# Nanobody recognition of a NifU N-terminal domain

A tyrosine on a β-strand, with a tryptophan nearby, gives this binding site an aromatic face. The target is a NIF system FeS cluster assembly NifU N-terminal domain-containing protein from Pseudomonadota, and the binder is a nanobody. All structures and binding effects described here are computational predictions, with no experimental measurements behind them.

Target sequence: MDYESEVKQRFLSPNRVKSFEEGIAGVVSGESSDRTLNVWVRFQVQVINGLIRTIRFNVYGCPYTVAAVDWAAEWLEGRETGALLDLGMIDRRKELGVPVDRLGKLLLIEDAAAACQKKLERLTTQDGN

Starting nanobody: QVQLQESGGGLVQAGGSLRLSCAASGSIADAVQVGWYRQAPGKQRELVAAISGDGDIVYANSVKGRFTISRDNAANTVYLQMNSLKPEDTAVYYCNVFFLDEGGRPHPYWGQGTQVTVSS

Predicted structure:
Amino acid sequence: MDYESEVKQRFLSPNRVKSFEEGIAGVVSGESSDRTLNVWVRFQVQVINGLIRTIRFNVYGCPYTVAAVDWAAEWLEGRETGALLDLGMIDRRKELGVPVDRLGKLLLIEDAAAACQKKLERLTTQDGN
Amino acid sequence: QVQLQESGGGLVQAGGSLRLSCAASGSIADAVQVGWYRQAPGKQRELVAAISGDGDIVYANSVKGRFTISRDNAANTVYLQMNSLKPEDTAVYYCNVFFLDEGGRPHPYWGQGTQVTVSS
């Protein structure tokens, strides 16, 4: 798929991913935002047996940010929870076609995923696992 | 809070042109995104065109080359120039503006819509 075509396709379908119902076990939410960069990103991750079973997101930002978040969600689904800290969005800039002047937005995506992992670790510690 | 009012819709023959305006009651300069959506009877609302806060412009494939989105921040207005109109462009057109608040949360605002009807 042509990258420009992929960016348009992902951008044209914002908010198609539903939020999880409140209180579902194994679901955590992580978000990041920056008013100067014009980005807000939220991941919601359902974890079963240490694996990311389902990931949902909400994002507002430029088309490149939306496409990058969608890519990240697709990449994370099915992986072990450690992958939330291993997105490496900056290293993937060229594959994603994100302009150099938009790199700060990729870091916010990493931050939202990391927030999910921190909440997962907190739940595990509180449960005595 | 920002209120949005669309105008410029109406009935037009195929091949004709219309210019939609969306007047905002407050500043849109810091909007994360401004855009136009449309909804035809029995269909889901779809994006027509948007301008991001960074100035990137995107069009739906069905309108590319025929429609032009623009904004005037001094006038707090978003425009949609629609040329070479087709009957399939018939829909209610909605203006949309997204902001981030102090806490970085998104706030979408919508207009009430303006009807565009294109006769064959």

Numbering runs sequentially along each chain and follows no antibody scheme. In the starting complex, CDR3 lies against target Y60, W40 and the loop residue R35. CDR1 meets target N38 and Y60, CDR2 reaches C62, P63 and K105, and the framework rests on helical F11 and L12. Every change is made in the binder, and each mutant is compared with the reference, the best design up to that point.

## 1. A29S and V58M

A29 in CDR1 has no lasting contact with the target, while V58 in CDR2 packs against target F11 and P63. The mutant is predicted to bind better and becomes the reference. S29 remains uninvolved, and M58 rests on P63 alone. The pose shifts: binder D54 trades its salt bridge with target R102 for a hydrogen bond to N38, and binder F98 and L100 reach W40 and S33, respectively. The flexible methionine may allow this reseating, although neither change is tested separately.

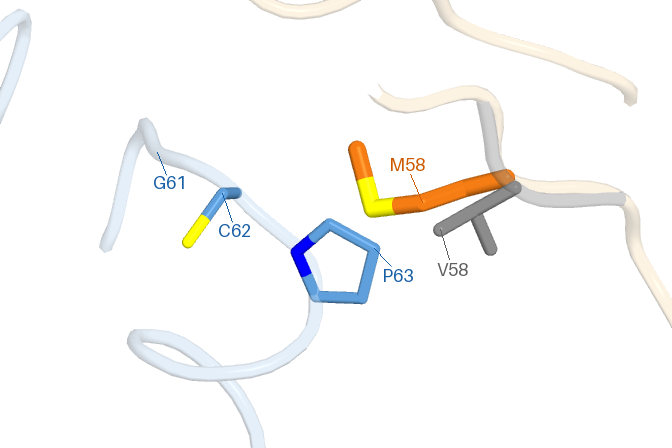
V58M near target G61, C62 and P63, with the old binder laid onto the new pose; the old side chain is gray, the new one orange and the target's residues blue. Only one of the repeated predictions is pictured each time, with dashes for its possible hydrogen bonds; the text goes by what most predictions agree on, which may be fewer bonds.

## 2. N96H and P108E

Both N96 and P108, in CDR3, only graze target Y60. Predicted affinity rises, and both changes are kept. In a shifted pose, H96 packs against Y60, and H96 and E108 each hydrogen-bond to it. Tyrosine offers a polar hydroxyl as well as a ring, and the pair probably makes fuller use of both.

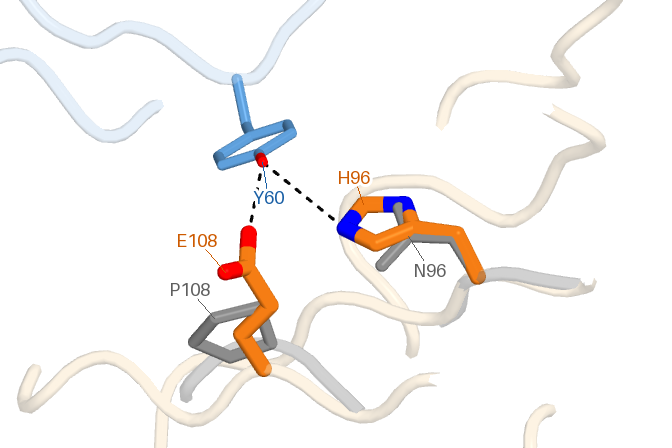
N96H and P108E around target Y60, with the old binder laid onto the new pose.

## 3. G53K, L100F and E108Q

G53 in CDR2 brushes target N38. In CDR3, L100 lies against target S33, R35 and W40, with a backbone hydrogen bond to R35, and E108 hydrogen-bonds to Y60. Computed binding goes down sharply. No reliable pose emerges, so the added positive charge, the bulkier ring and the loss of a carboxylate all remain possible causes.

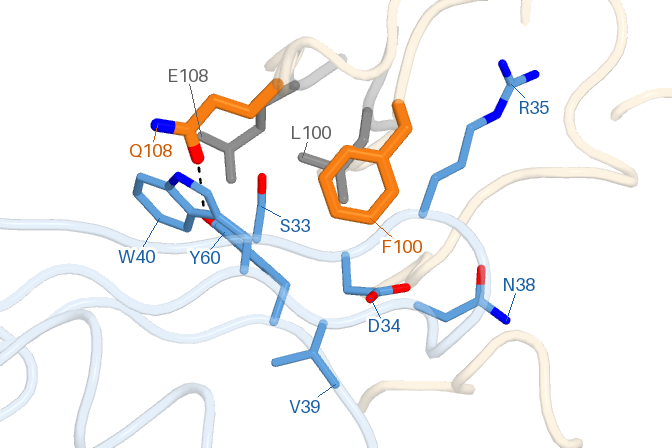
L100F and E108Q with target S33, R35, W40 and Y60.

## 4. L100Q and D101E

L100 covers target S33, R35 and W40, and both it and D101 form backbone hydrogen bonds with R35. The pair of changes is predicted to impair binding severely, and the complex cannot be modelled with confidence. A polar glutamine may be a poor substitute for leucine beside the tryptophan, but the longer acid at 101 could also contribute.

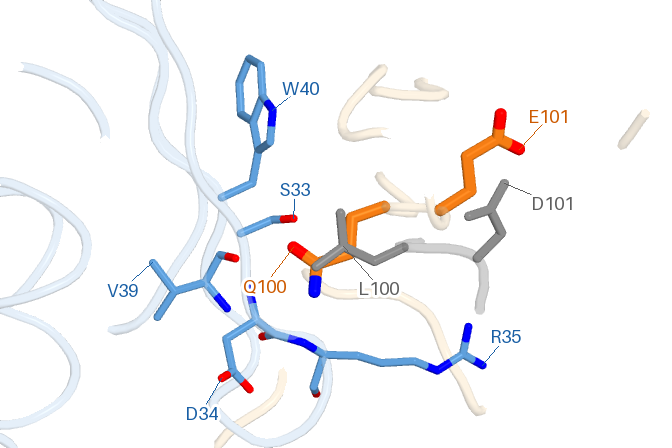
L100Q and D101E beside target S33, R35 and W40.

## 5. G104N

G104 in CDR3 makes a backbone hydrogen bond to target S33. The change is predicted to boost binding and is carried forward. N104 retains that bond, packs against target S33 and D34, and hydrogen-bonds to the backbone of R35. Binder L100 and D101 give up their own backbone bonds to R35, while E108 settles against Y60. A compact amide appears well suited to the exposed main chain where this strand becomes a loop.

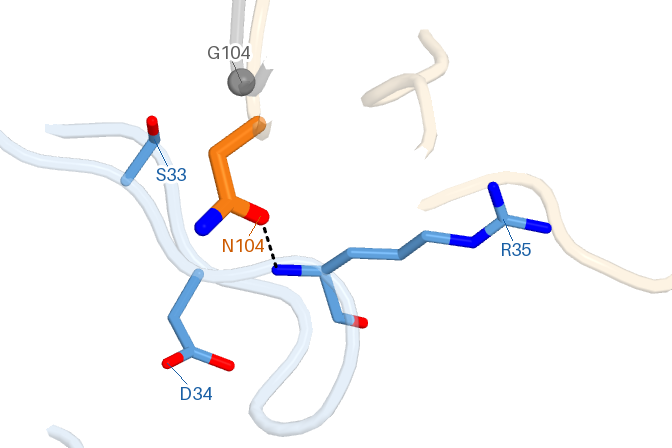
G104N next to target S33, D34 and R35.

## 6. D30G and D101W

D30 in CDR1 forms a salt bridge with target R35, which D101 now hardly reaches. Predicted affinity falls steeply. G30 only skims target N38, and W101 gains no real hold on R35 despite its size. Losing the salt bridge is a plausible cause, though the tryptophan may carry its own cost.

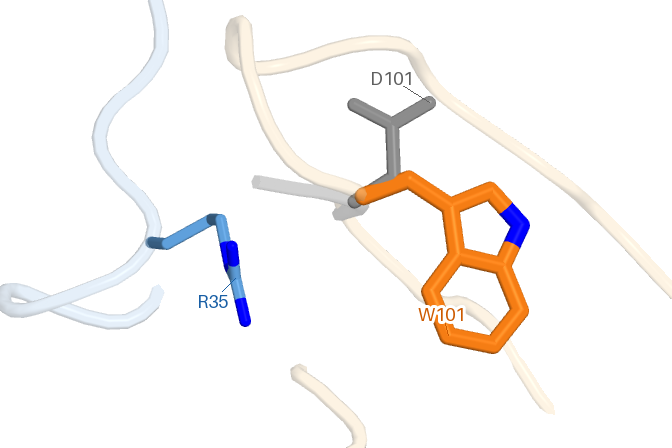
D101W near target R35.

## 7. H96Y

H96 both packs against target Y60 and hydrogen-bonds to it. This mutant is predicted to bind worse. Y96 has no persistent target contact, and binder L100 leaves D34, although binder Q33 gains a hydrogen bond to the backbone of G61. The smaller imidazole probably places a polar nitrogen where the longer phenol cannot put its hydroxyl.

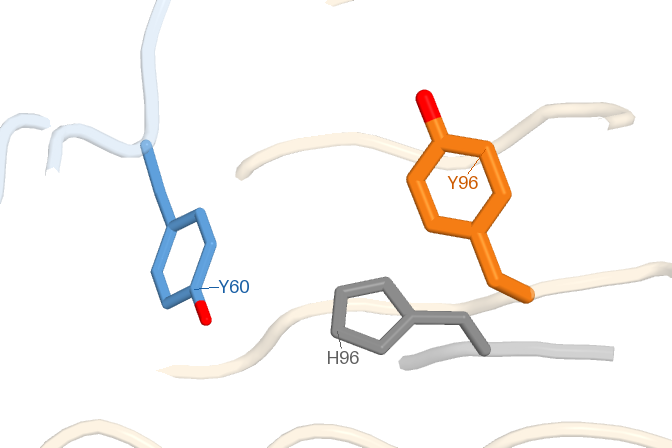
H96Y beside target Y60.

## 8. G53Y and N104Y

G53 has only a marginal contact with target N38, whereas N104 lies on S33 and D34 and bonds to the backbone of R35. Computed binding goes down by a wide margin. Y53 packs against N38. Y104 keeps the backbone bond to S33 and rests on D34 and R35, but lacks the asparagine's hydrogen bond to R35. Binder L100 and E108 also lose their packing on D34 and Y60, respectively, suggesting that the large ring unsettles CDR3.

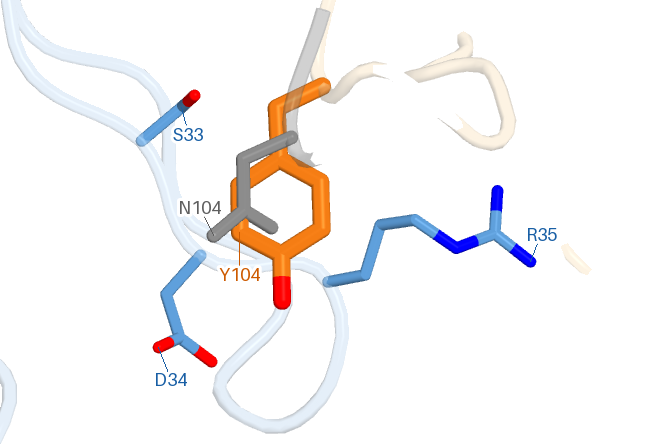
N104Y with target S33, D34 and R35.

## 9. D30L, G53D and P106A

D30 pairs with target R35, G53 grazes N38, and P106 in CDR3 sits against W40. Together the changes are predicted to diminish binding greatly. The pose moves, and D53 packs against N38 and hydrogen-bonds to it, but L30 and A106 keep only glancing contacts. The new bond probably cannot repay the loss of both the salt bridge and the proline's fit against the indole.

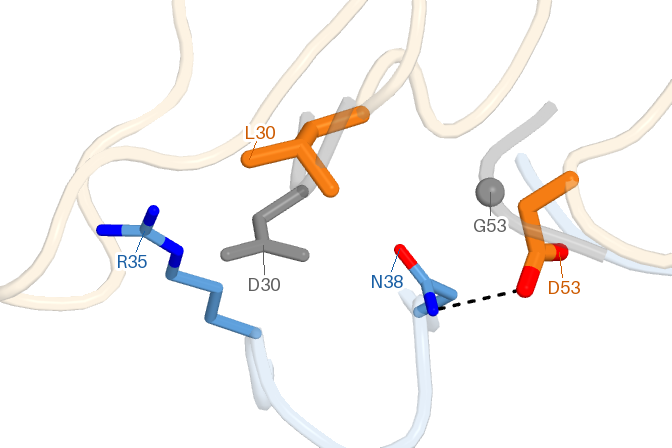
G53D and D30L near target R35 and N38.

## 10. S52L, G53Y and Y59I

In CDR2, S52 packs against target C62, while G53 and Y59 lightly touch N38 and L12, respectively. The mutant is predicted to bind better and becomes the new reference. In a shifted pose, L52 lies on P63, and Y53 spans N38 and C62 and hydrogen-bonds to K105; I59 stays peripheral. Binder D54 and D56 lose their salt bridges with target K105 and R102, and D56 leaves P63.

Closer packing seems to outweigh these ion pairs, though no change is isolated. Since mutant 8 also carries Y53, its predicted loss probably reflects N104Y or a need for the accompanying CDR2 changes.

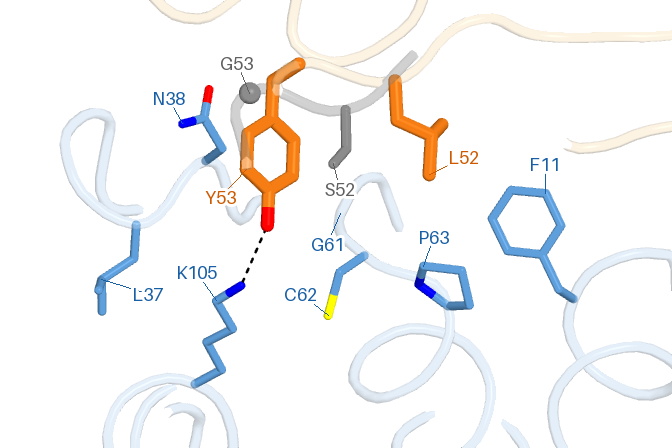
G53Y and S52L among target N38, C62, P63 and K105.

## 11. F98Y

F98 in CDR3 packs against both target W40 and Y60. Predicted affinity falls drastically, and no dependable pose is found. Only a hydroxyl has been added, which suggests that the space by these rings has no room or no bonding partner for it.

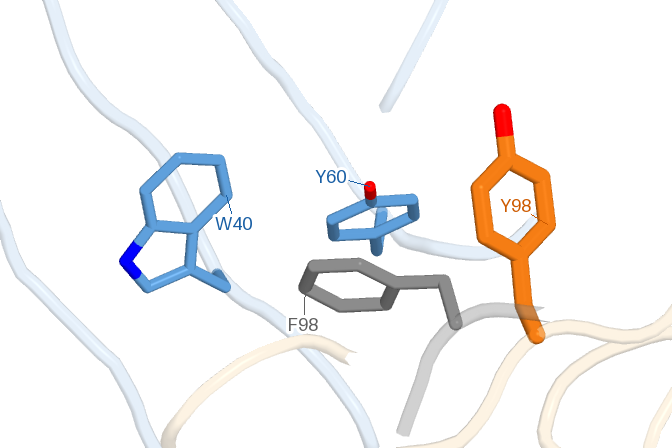
F98Y with target W40 and Y60.

## 12. F98L and D101E

F98 contacts the rings of target W40 and Y60, and D101 lies at the fringe of R35. The mutant is predicted to bind far worse, and its placement is uncertain. Leucine is hydrophobic but lacks the flat face that may be needed here. D101E, also present in mutant 4, could share the responsibility.

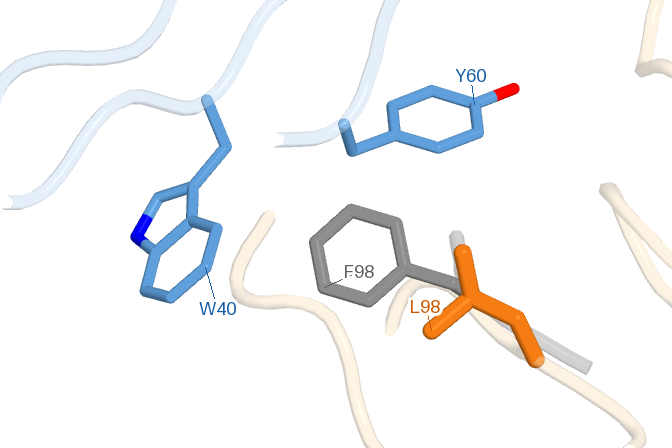
F98L beside target W40 and Y60.

## 13. Y53Q and D101S

Y53 rests on target N38 and C62 and hydrogen-bonds to K105, while D101 scarcely meets R35. These changes are predicted to impair binding heavily. Q53 retains only N38, and S101 remains marginal. Binder L52 gains C62 and N104 gains a hydrogen bond to the backbone of S33, but framework L47 leaves F11. Glutamine apparently cannot reproduce the tyrosine's breadth and reach, although an effect of D101S is not excluded.

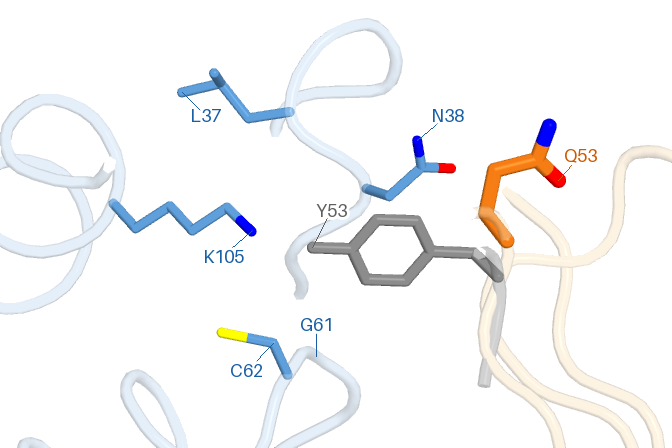
Y53Q near target N38, C62 and K105.

## 14. D30K, V32A and Q33G

In CDR1, D30 forms the salt bridge with target R35, V32 packs against N38 and Y60, and Q33 also lies on Y60. Computed binding goes down markedly, leaving no trustworthy pose. Lysine would be expected to repel the arginine, and the smaller residues would uncover Y60, but these effects cannot be separated.

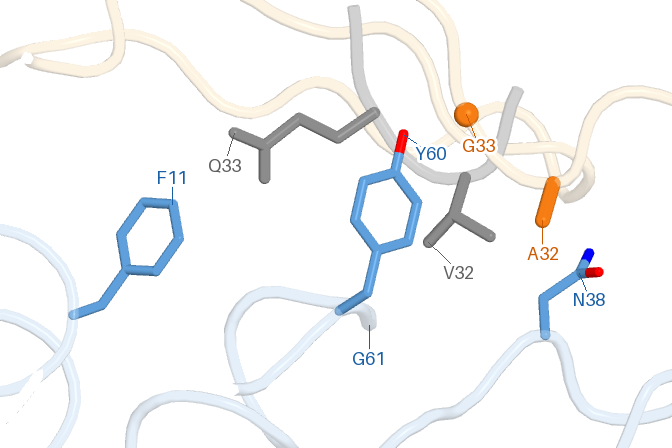
V32A and Q33G with target N38, Y60 and G61.

## 15. D30S and L52T

D30 is paired with target R35, and L52 packs against P63. The combination is predicted to diminish binding. S30 merely brushes N38, and T52 skims G61, C62 and P63. Binder D54 recovers its salt bridge with K105 and D56 returns to P63, while Y53 loses C62 and K105. Leucine may therefore help to seat the neighbouring tyrosine, though the missing charge at 30 could also explain the decline.

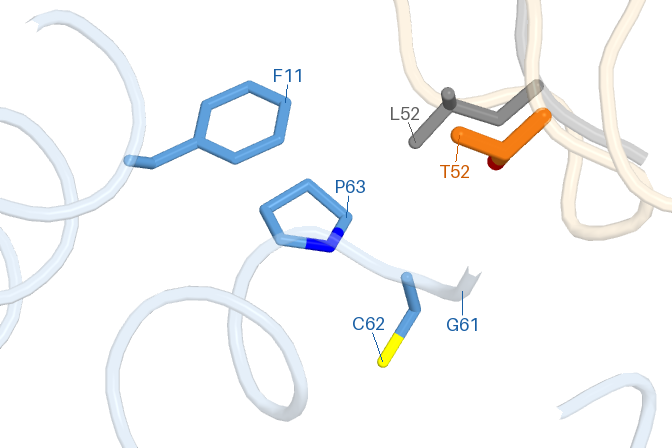
L52T near target G61, C62 and P63.

## 16. F98W

The phenyl ring of F98 lies against target W40 and Y60. Predicted affinity falls sharply, and the binder has no well-defined placement. The indole is probably too large to occupy the same position, even though it is aromatic.

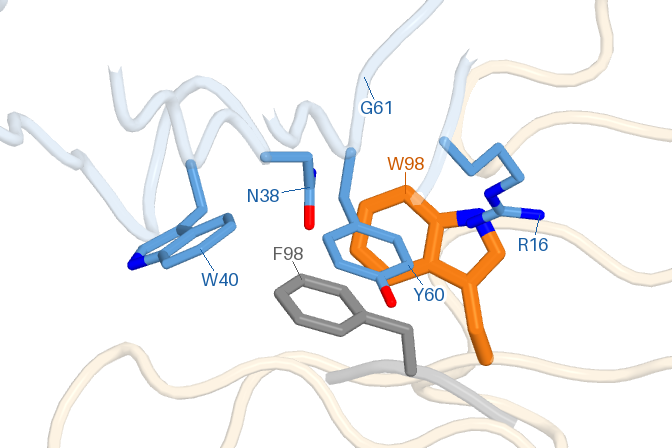
F98W with target N38, W40 and Y60.

## 17. F98W and E102D

F98 packs against target W40 and Y60, while binder E102 in CDR3 only just reaches R35. This mutant is predicted to bind much worse. W98 lies on Y60 and G61, away from W40, and D102 forms a salt bridge with R35. Binder D54 pairs with target R102, and D56 reaches M1 and Y3. However, binder V32 and Q33 lose Y60, and Y53 loses C62. The new ion pairs apparently cannot offset the packing disturbed around the larger ring.

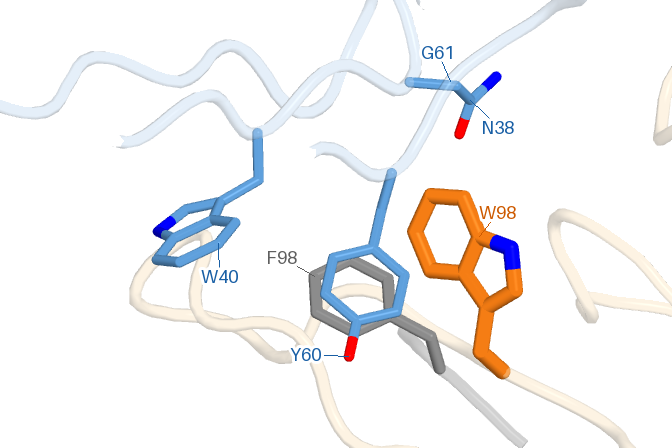
F98W beside target W40, Y60 and G61.

## The best design and what the target favors

Mutant 10 is the best design overall. It carries A29S, S52L, G53Y, V58M, Y59I, N96H, G104N and P108E, has a confidently modelled interface, and is predicted to bind far better than the starting nanobody.

Final sequence: QVQLQESGGGLVQAGGSLRLSCAASGSISDAVQVGWYRQAPGKQRELVAAILYDGDIMIANSVKGRFTISRDNAANTVYLQMNSLKPEDTAVYYCHVFFLDEGNRPHEYWGQGTQVTVSS

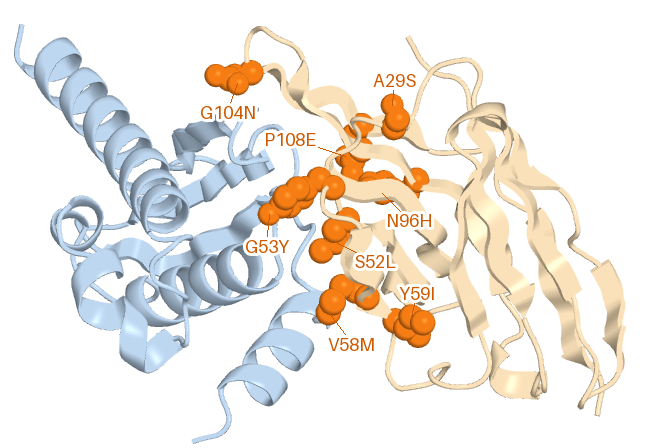
The final complex, with the target in pale blue, the binder in pale orange and side chains that differ from the start as orange spheres.

The predictions favor a binder that surrounds target Y60 and W40. Phenylalanine at 98 spans both rings, and histidine at 96 and glutamate at 108 hydrogen-bond to Y60. Binder V32 and Q33 add packing on Y60, as P106 does on W40. Along target S33 to R35, the preferred residues are asparagine at 104 for the backbone, leucine at 100 for packing and aspartate at 30 for the arginine's charge. In CDR2, leucine at 52 and methionine at 58 cover target P63, while tyrosine at 53 links N38, C62 and K105.

The clearest changes to avoid are tyrosine or tryptophan at 98 and tyrosine at 96, each tested alone. Replacing binder D30, L100 or D101, or putting a large ring at 104, is also disfavored, although only in combination with other changes, and the slight contact of D101 does not explain its record. Across the site, the predictions favor side chains of closely fitting size and shape over added bulk or extra salt bridges gained at the expense of packing.